Scientist: What surface does this minibinder cover on its target, a Bacillales restriction endonuclease?

Target: MNILENIVTELTPKEFEVYCLELLKTTNVELENCTIKHNQIIKTNDGSYQLDGLIEFNHFGVNYKTVVECKRYKSKIKRSQIQILHDTIQRIGANKGIFISTSSFQQGAMDYARIHGITLLQIVNSSIMTIQNSLSPRKIMDFSYPKYTFAIYDLKLQCPTNFAYYGNAEPLVNLLLE

Starting binder: MEELKELLRKYGKTGKPEDQRAFVKAVIKLAKEKKPEGVDILADVIYEVLEEDPEIDPKRALEVLYVYKWLLQ

Predicted complex (target, then binder):
């Protein structure tokens, strides 16, 4: 049993993108003039790019643009998929990028993201964050999370170590301000 | 096992990133050495520390257990 498997059958690809951006909106309430747009189209000298998400805000007079890519996928995310996001960031002149996936990332993808400063998130079902004990239920394990959470990858340790969700947004806010 | 308890207590009290990484590194080592059986060891460490020191936020302990389960896939 894959304990990291997300609930894929409950969301269409479009619903997944919208859900990811709505969760990000709940984490951005403290940022001034913050907007998050779905399917934003940006024109460049070589064409038009439709972004899954675009986060914009101002912080101490500086405009921050973060490109968001959302992938509902069963296979581990490959380096090439992160490379595409990196190219998009460069083409539109954005500051940062976030790749959100329902699956985990290959080591090459995590290496590439680390070198290029791209944030990797995995949406996970919160049920995998509990200790199950069929013989002795423990009250400290009755603590509930929202149904879905963002697992934030520590790219040096190459594993998820922090989580963002409703009521615990600070880890993601800090990443947006880097 | 005793080292794991001390690392969890420290991270649990401070909430600092460097303490988190020290504990997570020890958890990764446990997962490599013990594979699936190490889950029970880590669970026991978490349970004992939280019982001994109820002011520690249980979310911190549960999130580290997720790291272990993630490593087993």
């Amino acid at each position: 049993m894959n304990i990291l498997e997300n609930i894929v059958t409950e969301l269409t690809p479009k619903e997944f993108e919208v859900y990811c951006l709505e969760l990000l909106k709940t984490t951005n309430v403290e940022l001034e003039n913050c907007t998050i747009k779905h399917n934003q189209i940006i024109k460049t000298n070589d064409g038009s790019y439709q972004l899954d998400g675009l986060i914009e805000f101002n912080h101490f007079g500086v405009n921050y643009k973060t490109v968001v890519e959302c992938k509902r996928y069963k296979s581990k995310i490959k380096r090439s998929q992160i490379q595409i996001l990196h190219d998009t960031i460069q083409r539109i002149g954005a500051n940062k990028g976030i790749f959100i996936s329902t699956s985990s990332f290959q080591q090459g993808a995590m290496d590439y993201a680390r070198i290029h400063g791209i944030t990797l998130l995995q949406i996970v079902n919160s049920s995998i964050m509990t200790i199950q004990n069929s013989l002795s239920p423990r009250k400290i394990m009755d603590f509930s999370y929202p149904k879905y959470t963002f697992a934030i990858y520590d790219l040096k340790l190459q594993c998820p170590t922090n989580f963002a969700y409703y009521g615990n947004a600070e880890p993601l806010v800090n990443l947006l301000l880097e | 096992m005793e080292e794991l308890k001390e690392l969890l207590r420290k991270y649990g009290k401070t909430g600092k990133p460097e303490d988190q990484r020290a504990f997570v590194k020890a958890v990764i080592k446990l997962a490599k050495e013990k594979k699936p059986e190490g889950v029970d060891i880590l669970a026991d460490v978490i349970y004992e520390v939280l019982e001994e020191d109820p002011e520690i936020d249980p979310k911190r302990a549960l999130e580290v257990l997720y790291v272990y389960k993630w490593l087993l896939q």

Colleague: A largely hydrophobic patch of strands, loops and a short helical stretch, met by binder helices 2, 3 and 4. The binder ends at residue 73, so higher numbers belong to the target. All structures and changes in binding here are computed, not measured.

Scientist: Take lysine in place of Arg21 and phenylalanine in place of Leu62. The arginine forms a salt bridge with target Asp154, and the leucine rests on Ile131 and Phe143.

Colleague: The mutant ranks about level with the starting design, which remains the baseline. Phe62 adds Met141, while Lys21 only grazes Asp154, so gain and loss may cancel.

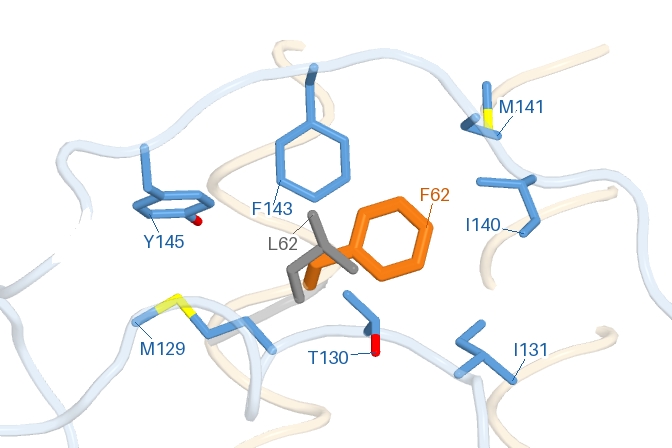
Phenylalanine in place of Leu62 near Ile131, Met141 and Phe143, with the old side chain gray, the new orange and target residues blue. Only one of the repeated predictions is pictured each time, with dashes for its possible hydrogen bonds; the discussion ignores those that don't recur across predictions.

Scientist: And lysine in place of Ala43, which brushes Ile131 from helix 3?

Colleague: That ranks higher and becomes the baseline. Lys43 merely skims Leu135, and binder Lys69 loses a backbone hydrogen bond to Thr130, so the contacts don't explain the gain.

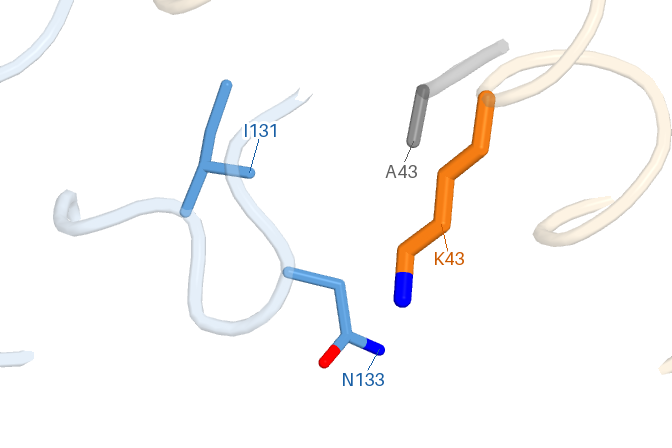
Lysine in place of Ala43, with target Ile131 and Asn133.

Scientist: What about glutamate in place of Val67, which lies against Thr161 from helix 4?

Colleague: It ranks far lower, with no reliable placement on the target. Partly burying a charge there is probably costly.

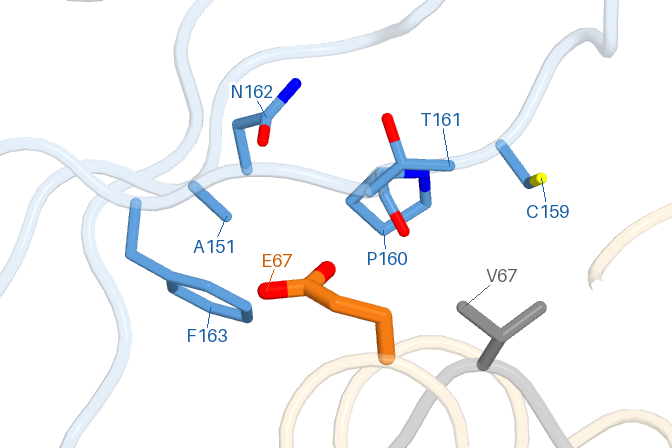
Glutamate in place of Val67, laid onto the earlier pose near Cys159, Pro160 and Thr161.

Scientist: Suppose we put methionine in place of Leu62, against Ile131 and Phe143.

Colleague: The ranking hardly moves, and leucine stays. Methionine keeps both partners, and binder Pro58 now meets Phe143. Either hydrophobic chain seems to serve.

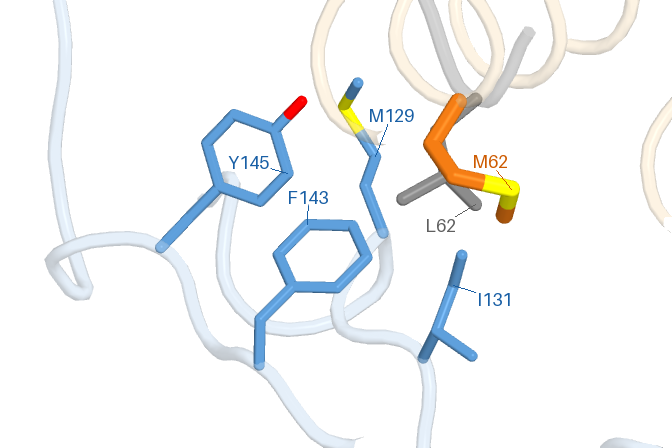
Methionine in place of Leu62, with target Ile131 and Phe143.

Scientist: How does methionine fare in place of Lys59, which leans on Phe143?

Colleague: Far lower, and the binding mode becomes uncertain. Methionine offers similar length without charge, so the positive group may matter, perhaps by attracting the aromatic ring.

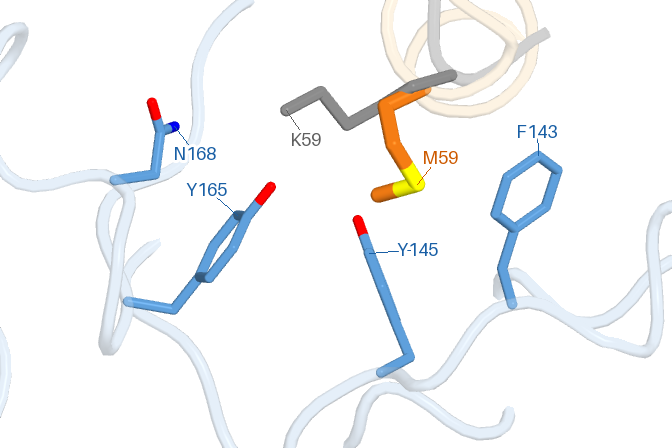
Methionine in place of Lys59, near target Phe143, Tyr145 and Tyr165.

Scientist: Tyr66 sits against Ile128, Met129 and Phe163. What happens with histidine in place of Tyr66?

Colleague: The mutant ranks lower and has no dependable pose. A smaller, more polar ring likely covers that hydrophobic cluster poorly.

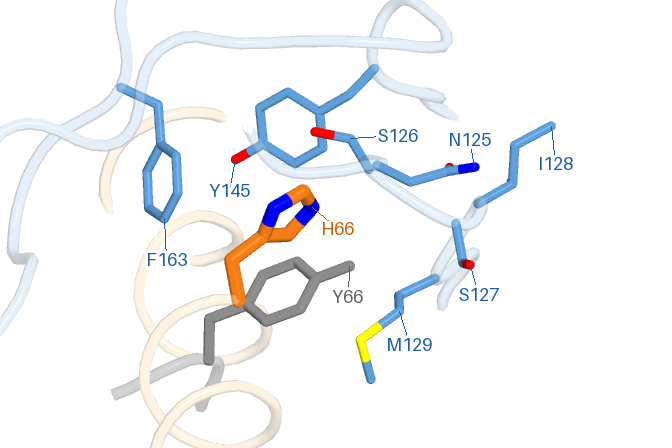
Histidine in place of Tyr66, beside target Ile128, Met129 and Phe163.

Scientist: Consider alanine in place of Val67 with glutamine in place of Trp70. The valine touches Thr161, and the tryptophan covers Tyr153, Cys159 and Pro160.

Colleague: Together they rank far lower, leaving the pose unresolved. Both swaps remove nonpolar surface, a plausible cause, though their shares can't be separated.

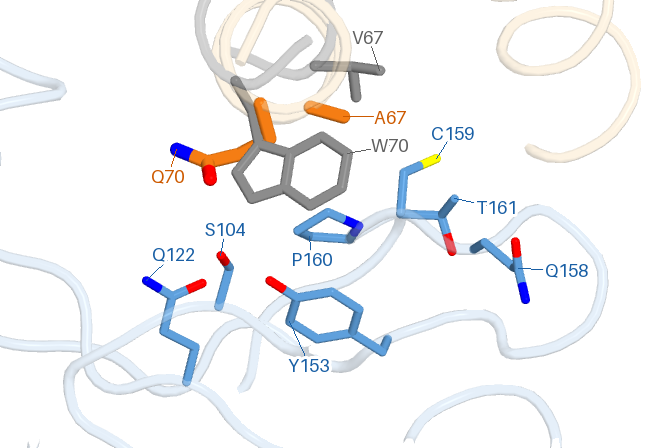
Glutamine in place of Trp70 and alanine in place of Val67, near Tyr153, Pro160 and Thr161.

Scientist: And phenylalanine in place of Ile28, which grazes Leu157 and Cys159, plus glutamate in place of Lys59, on Phe143?

Colleague: This pair ranks far lower, with no trustworthy placement. Charge reversal at 59 fits the methionine result, but the bulkier residue at 28 could contribute.

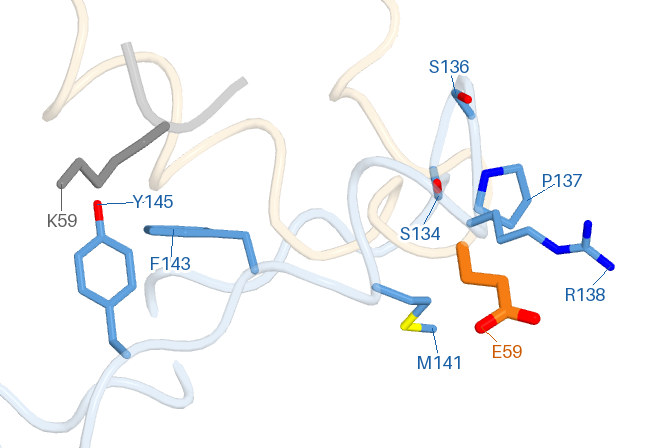
Glutamate in place of Lys59, laid onto the earlier pose near Met141, Phe143 and Tyr145.

Scientist: What of arginine in place of Tyr47, which skims Leu135, and arginine in place of Lys59, on Phe143?

Colleague: The mutant ranks higher, and both swaps enter the baseline. Arg47 meets Pro137. Arg59 lies against Phe143 and Tyr145 and hydrogen-bonds to Tyr165. Its flat, positive tip plausibly suits aromatic neighbors, though either swap could be responsible.

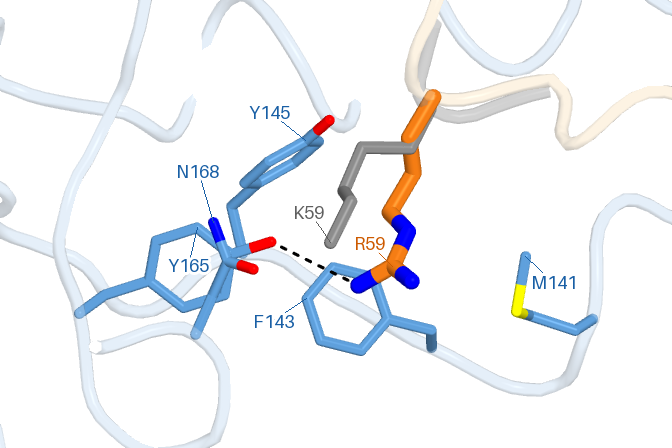
Arginine in place of Lys59, with target Phe143, Tyr145 and Tyr165.

Scientist: Now arginine in place of Lys25, isoleucine in place of Lys43, asparagine in place of Tyr66 and valine in place of Leu71. The lysines touch Leu157 and Leu135 respectively, the tyrosine covers Val124, Ile128, Met129 and Phe163, and the leucine has no stable partner.

Colleague: The combination ranks far lower, and its pose is uncertain. Given the histidine result, I suspect the lost tyrosine ring, but it isn't isolated here.

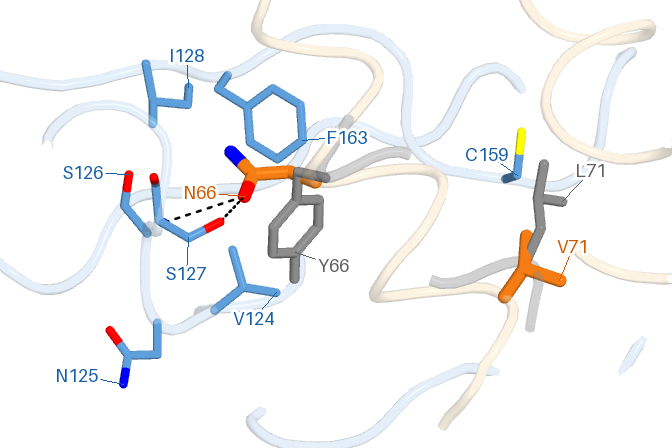
Asparagine in place of Tyr66 and valine in place of Leu71, near Val124, Ile128, Cys159 and Phe163.

Scientist: How about threonine in place of Val67, currently against Cys159?

Colleague: It ranks higher and is carried forward. Thr67 keeps that contact and hydrogen-bonds to the backbone of Pro160. It apparently preserves valine's fit while adding a neutral polar group, which glutamate cannot do.

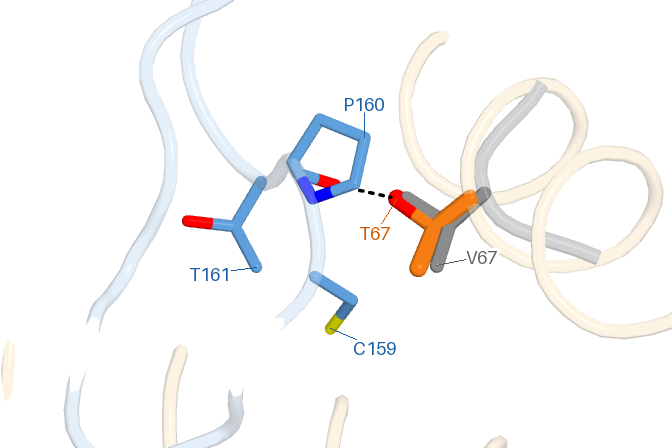
Threonine in place of Val67, beside target Cys159, Pro160 and Thr161.

Scientist: Take histidine in place of Arg21, methionine in place of Lys43, phenylalanine in place of Glu63 and serine in place of Leu71. In that order, the old residues pair with Asp154, touch Leu135, hydrogen-bond to Tyr145 and graze Cys159.

Colleague: That set ranks lower. Phe63 spreads along Pro160 to Phe163 but leaves Tyr145, and His21 trades the salt bridge for a hydrogen bond. Met43 retains Leu135, Ser71 has no lasting contact, and binder Gln20 loses its bond to Asn162. The polar losses may outweigh the added packing.

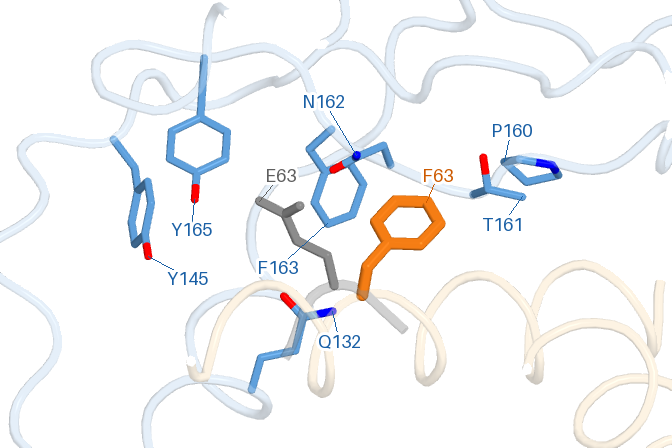
Phenylalanine in place of Glu63, near target Tyr145, Pro160 and Phe163.

Scientist: And tyrosine in place of Leu50, lysine in place of Arg59, methionine in place of Lys69 and methionine in place of Leu71? Arg59 bonds to Tyr165, while the others just brush Ile140, Ile131 and Cys159, respectively.

Colleague: The mutant ranks far lower. Tyr50 meets Pro137 and Ile140, Met69 reaches the target's Leu4, and Met71 has no steady partner. Lys59 stays among the aromatics without bonding to Tyr165, and binder Glu63 loses its Tyr145 bond. Those losses may contribute, but hardly explain so large a drop.

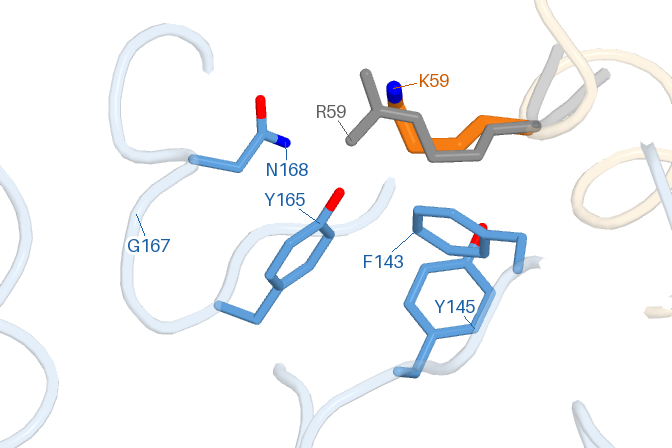
Lysine in place of Arg59, with target Phe143, Tyr145 and Tyr165.

Scientist: On helix 2, what about isoleucine in place of Arg21 and glutamine in place of Lys25? Both old residues touch Leu157, and the arginine pairs with Asp154.

Colleague: These rank lower. Gln25 keeps Leu157, whereas Ile21 holds nothing consistently. The missing salt bridge is a likely factor, although the earlier lysine mutant lost it without an overall penalty.

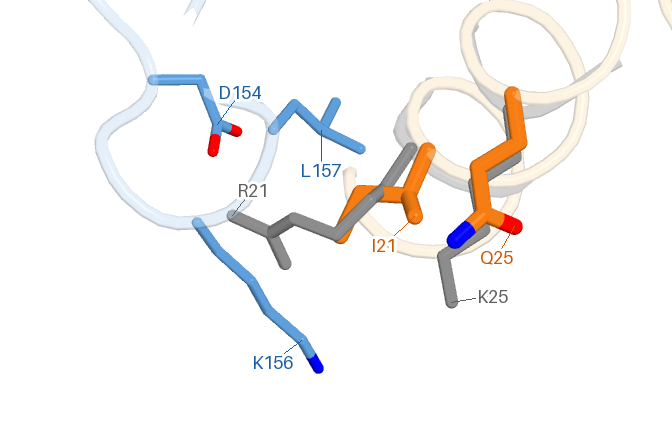
Isoleucine in place of Arg21 and glutamine in place of Lys25, near Asp154, Lys156 and Leu157.

Scientist: Consider asparagine in place of Gln20, glutamate in place of Pro36, lysine in place of Arg59 and phenylalanine in place of Trp70. Gln20 hydrogen-bonds to Thr161 and Asn162, Arg59 to Tyr165 and Trp70 to Tyr153. Pro36 has no regular contact.

Colleague: The result ranks lower. Asn20 bonds only to Thr161, and Glu36 stays unengaged. Lys59 bonds to Tyr145 through the backbone but drops the Tyr165 bond, and Phe70 keeps its packing but cannot bond to Tyr153. Several small losses may add up.

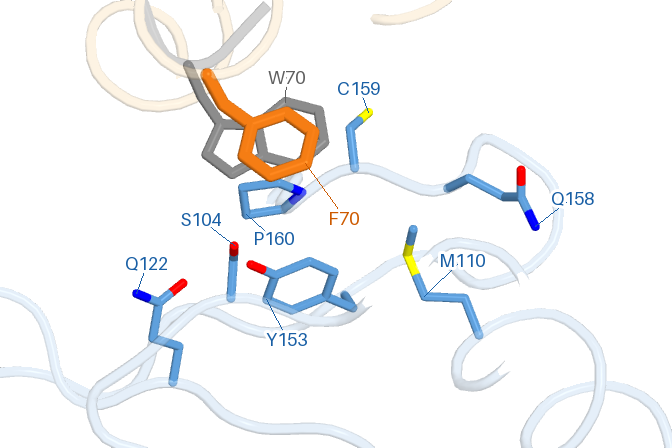
Phenylalanine in place of Trp70, with target Tyr153, Cys159 and Pro160.

Scientist: What about arginine in place of Glu63 and arginine in place of Tyr66? The glutamate touches Tyr145 and Phe163, and the tyrosine Val124, Pro160 and Phe163.

Colleague: They rank far lower, with no convincing pose. Two positive charges probably sit badly on this hydrophobic stretch.

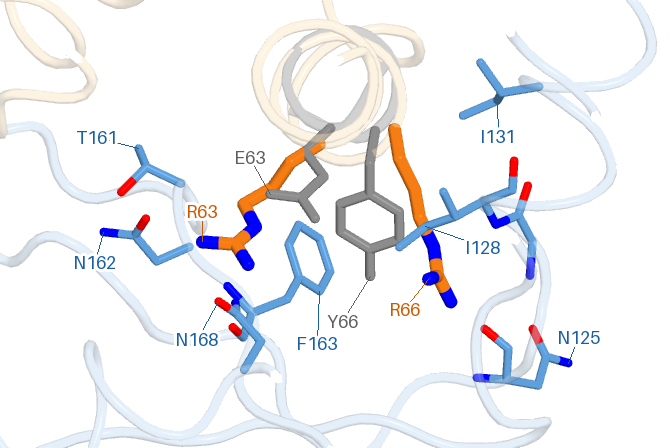
Arginine in place of both Tyr66 and Glu63, laid onto the earlier pose near Ile128 and Phe163.

Scientist: Take leucine in place of Gln20, valine in place of Ile56, glycine in place of Leu62 and proline in place of Glu63. Gln20 bonds to Thr161 and Asn162, and Ile56, in a loop, has no stable partner. Leu62 now touches Gln132 and Leu135, and Glu63 bonds to Tyr145.

Colleague: This mutant ranks higher and becomes the baseline. Leu20 lies against Thr161 and Asn162, Gly62 makes a backbone hydrogen bond to Tyr145, and Pro63 nestles against Met129, Tyr145 and Phe163. Val56 remains unengaged. Binder Lys43 and Ile46 gain Ile131, though Arg59 loses its Tyr165 bond. Compact residues may let helix 4 settle closer, but no single swap can take the credit.

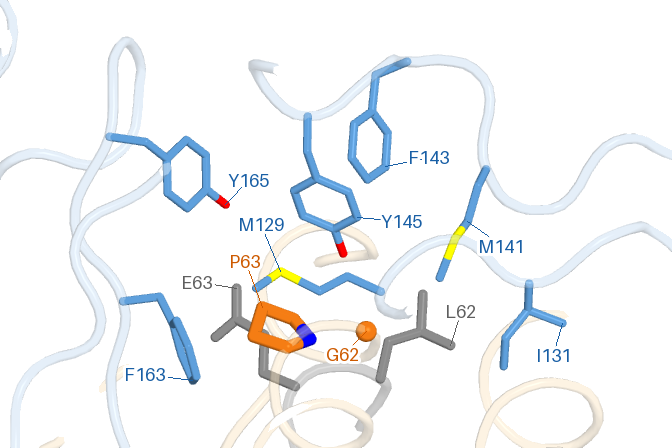
Proline in place of Glu63 and glycine in place of Leu62, near Met129, Tyr145 and Phe163.

Scientist: Which design is best overall?

Colleague: That one. It ranks far higher than the start, with a confidently predicted interface.

Final binder: MEELKELLRKYGKTGKPEDLRAFVKAVIKLAKEKKPEGVDILKDVIREVLEEDPEVDPRRAGPVLYTYKWLLQ

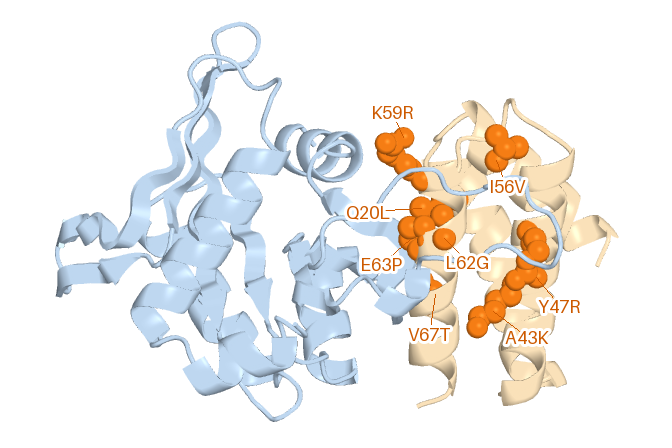
The final complex, with the target pale blue, the binder pale orange and side chains differing from the start as orange spheres.

Scientist: So what does this target want from a binder?

Colleague: The predictions favor an interface built around helix 4: a large aromatic at 66 over Ile128, Met129 and Phe163, tryptophan at 70 against Tyr153 and Pro160, and threonine at 67 bonding to the target backbone. Position 59 seems to need a positive side chain beside Phe143, preferably arginine. Glycine 62, proline 63 and leucine 20 are favored as part of a set. The top design also pairs Arg21 with Asp154 and rests Lys43 and Arg47 on the loop spanning Ile131 to Ile140.

The predictions argue against smaller polar or charged residues at 66, a negative charge at 67, and removing the positive charge at 59. Extra hydrophobic contacts alone don't reliably improve predicted binding.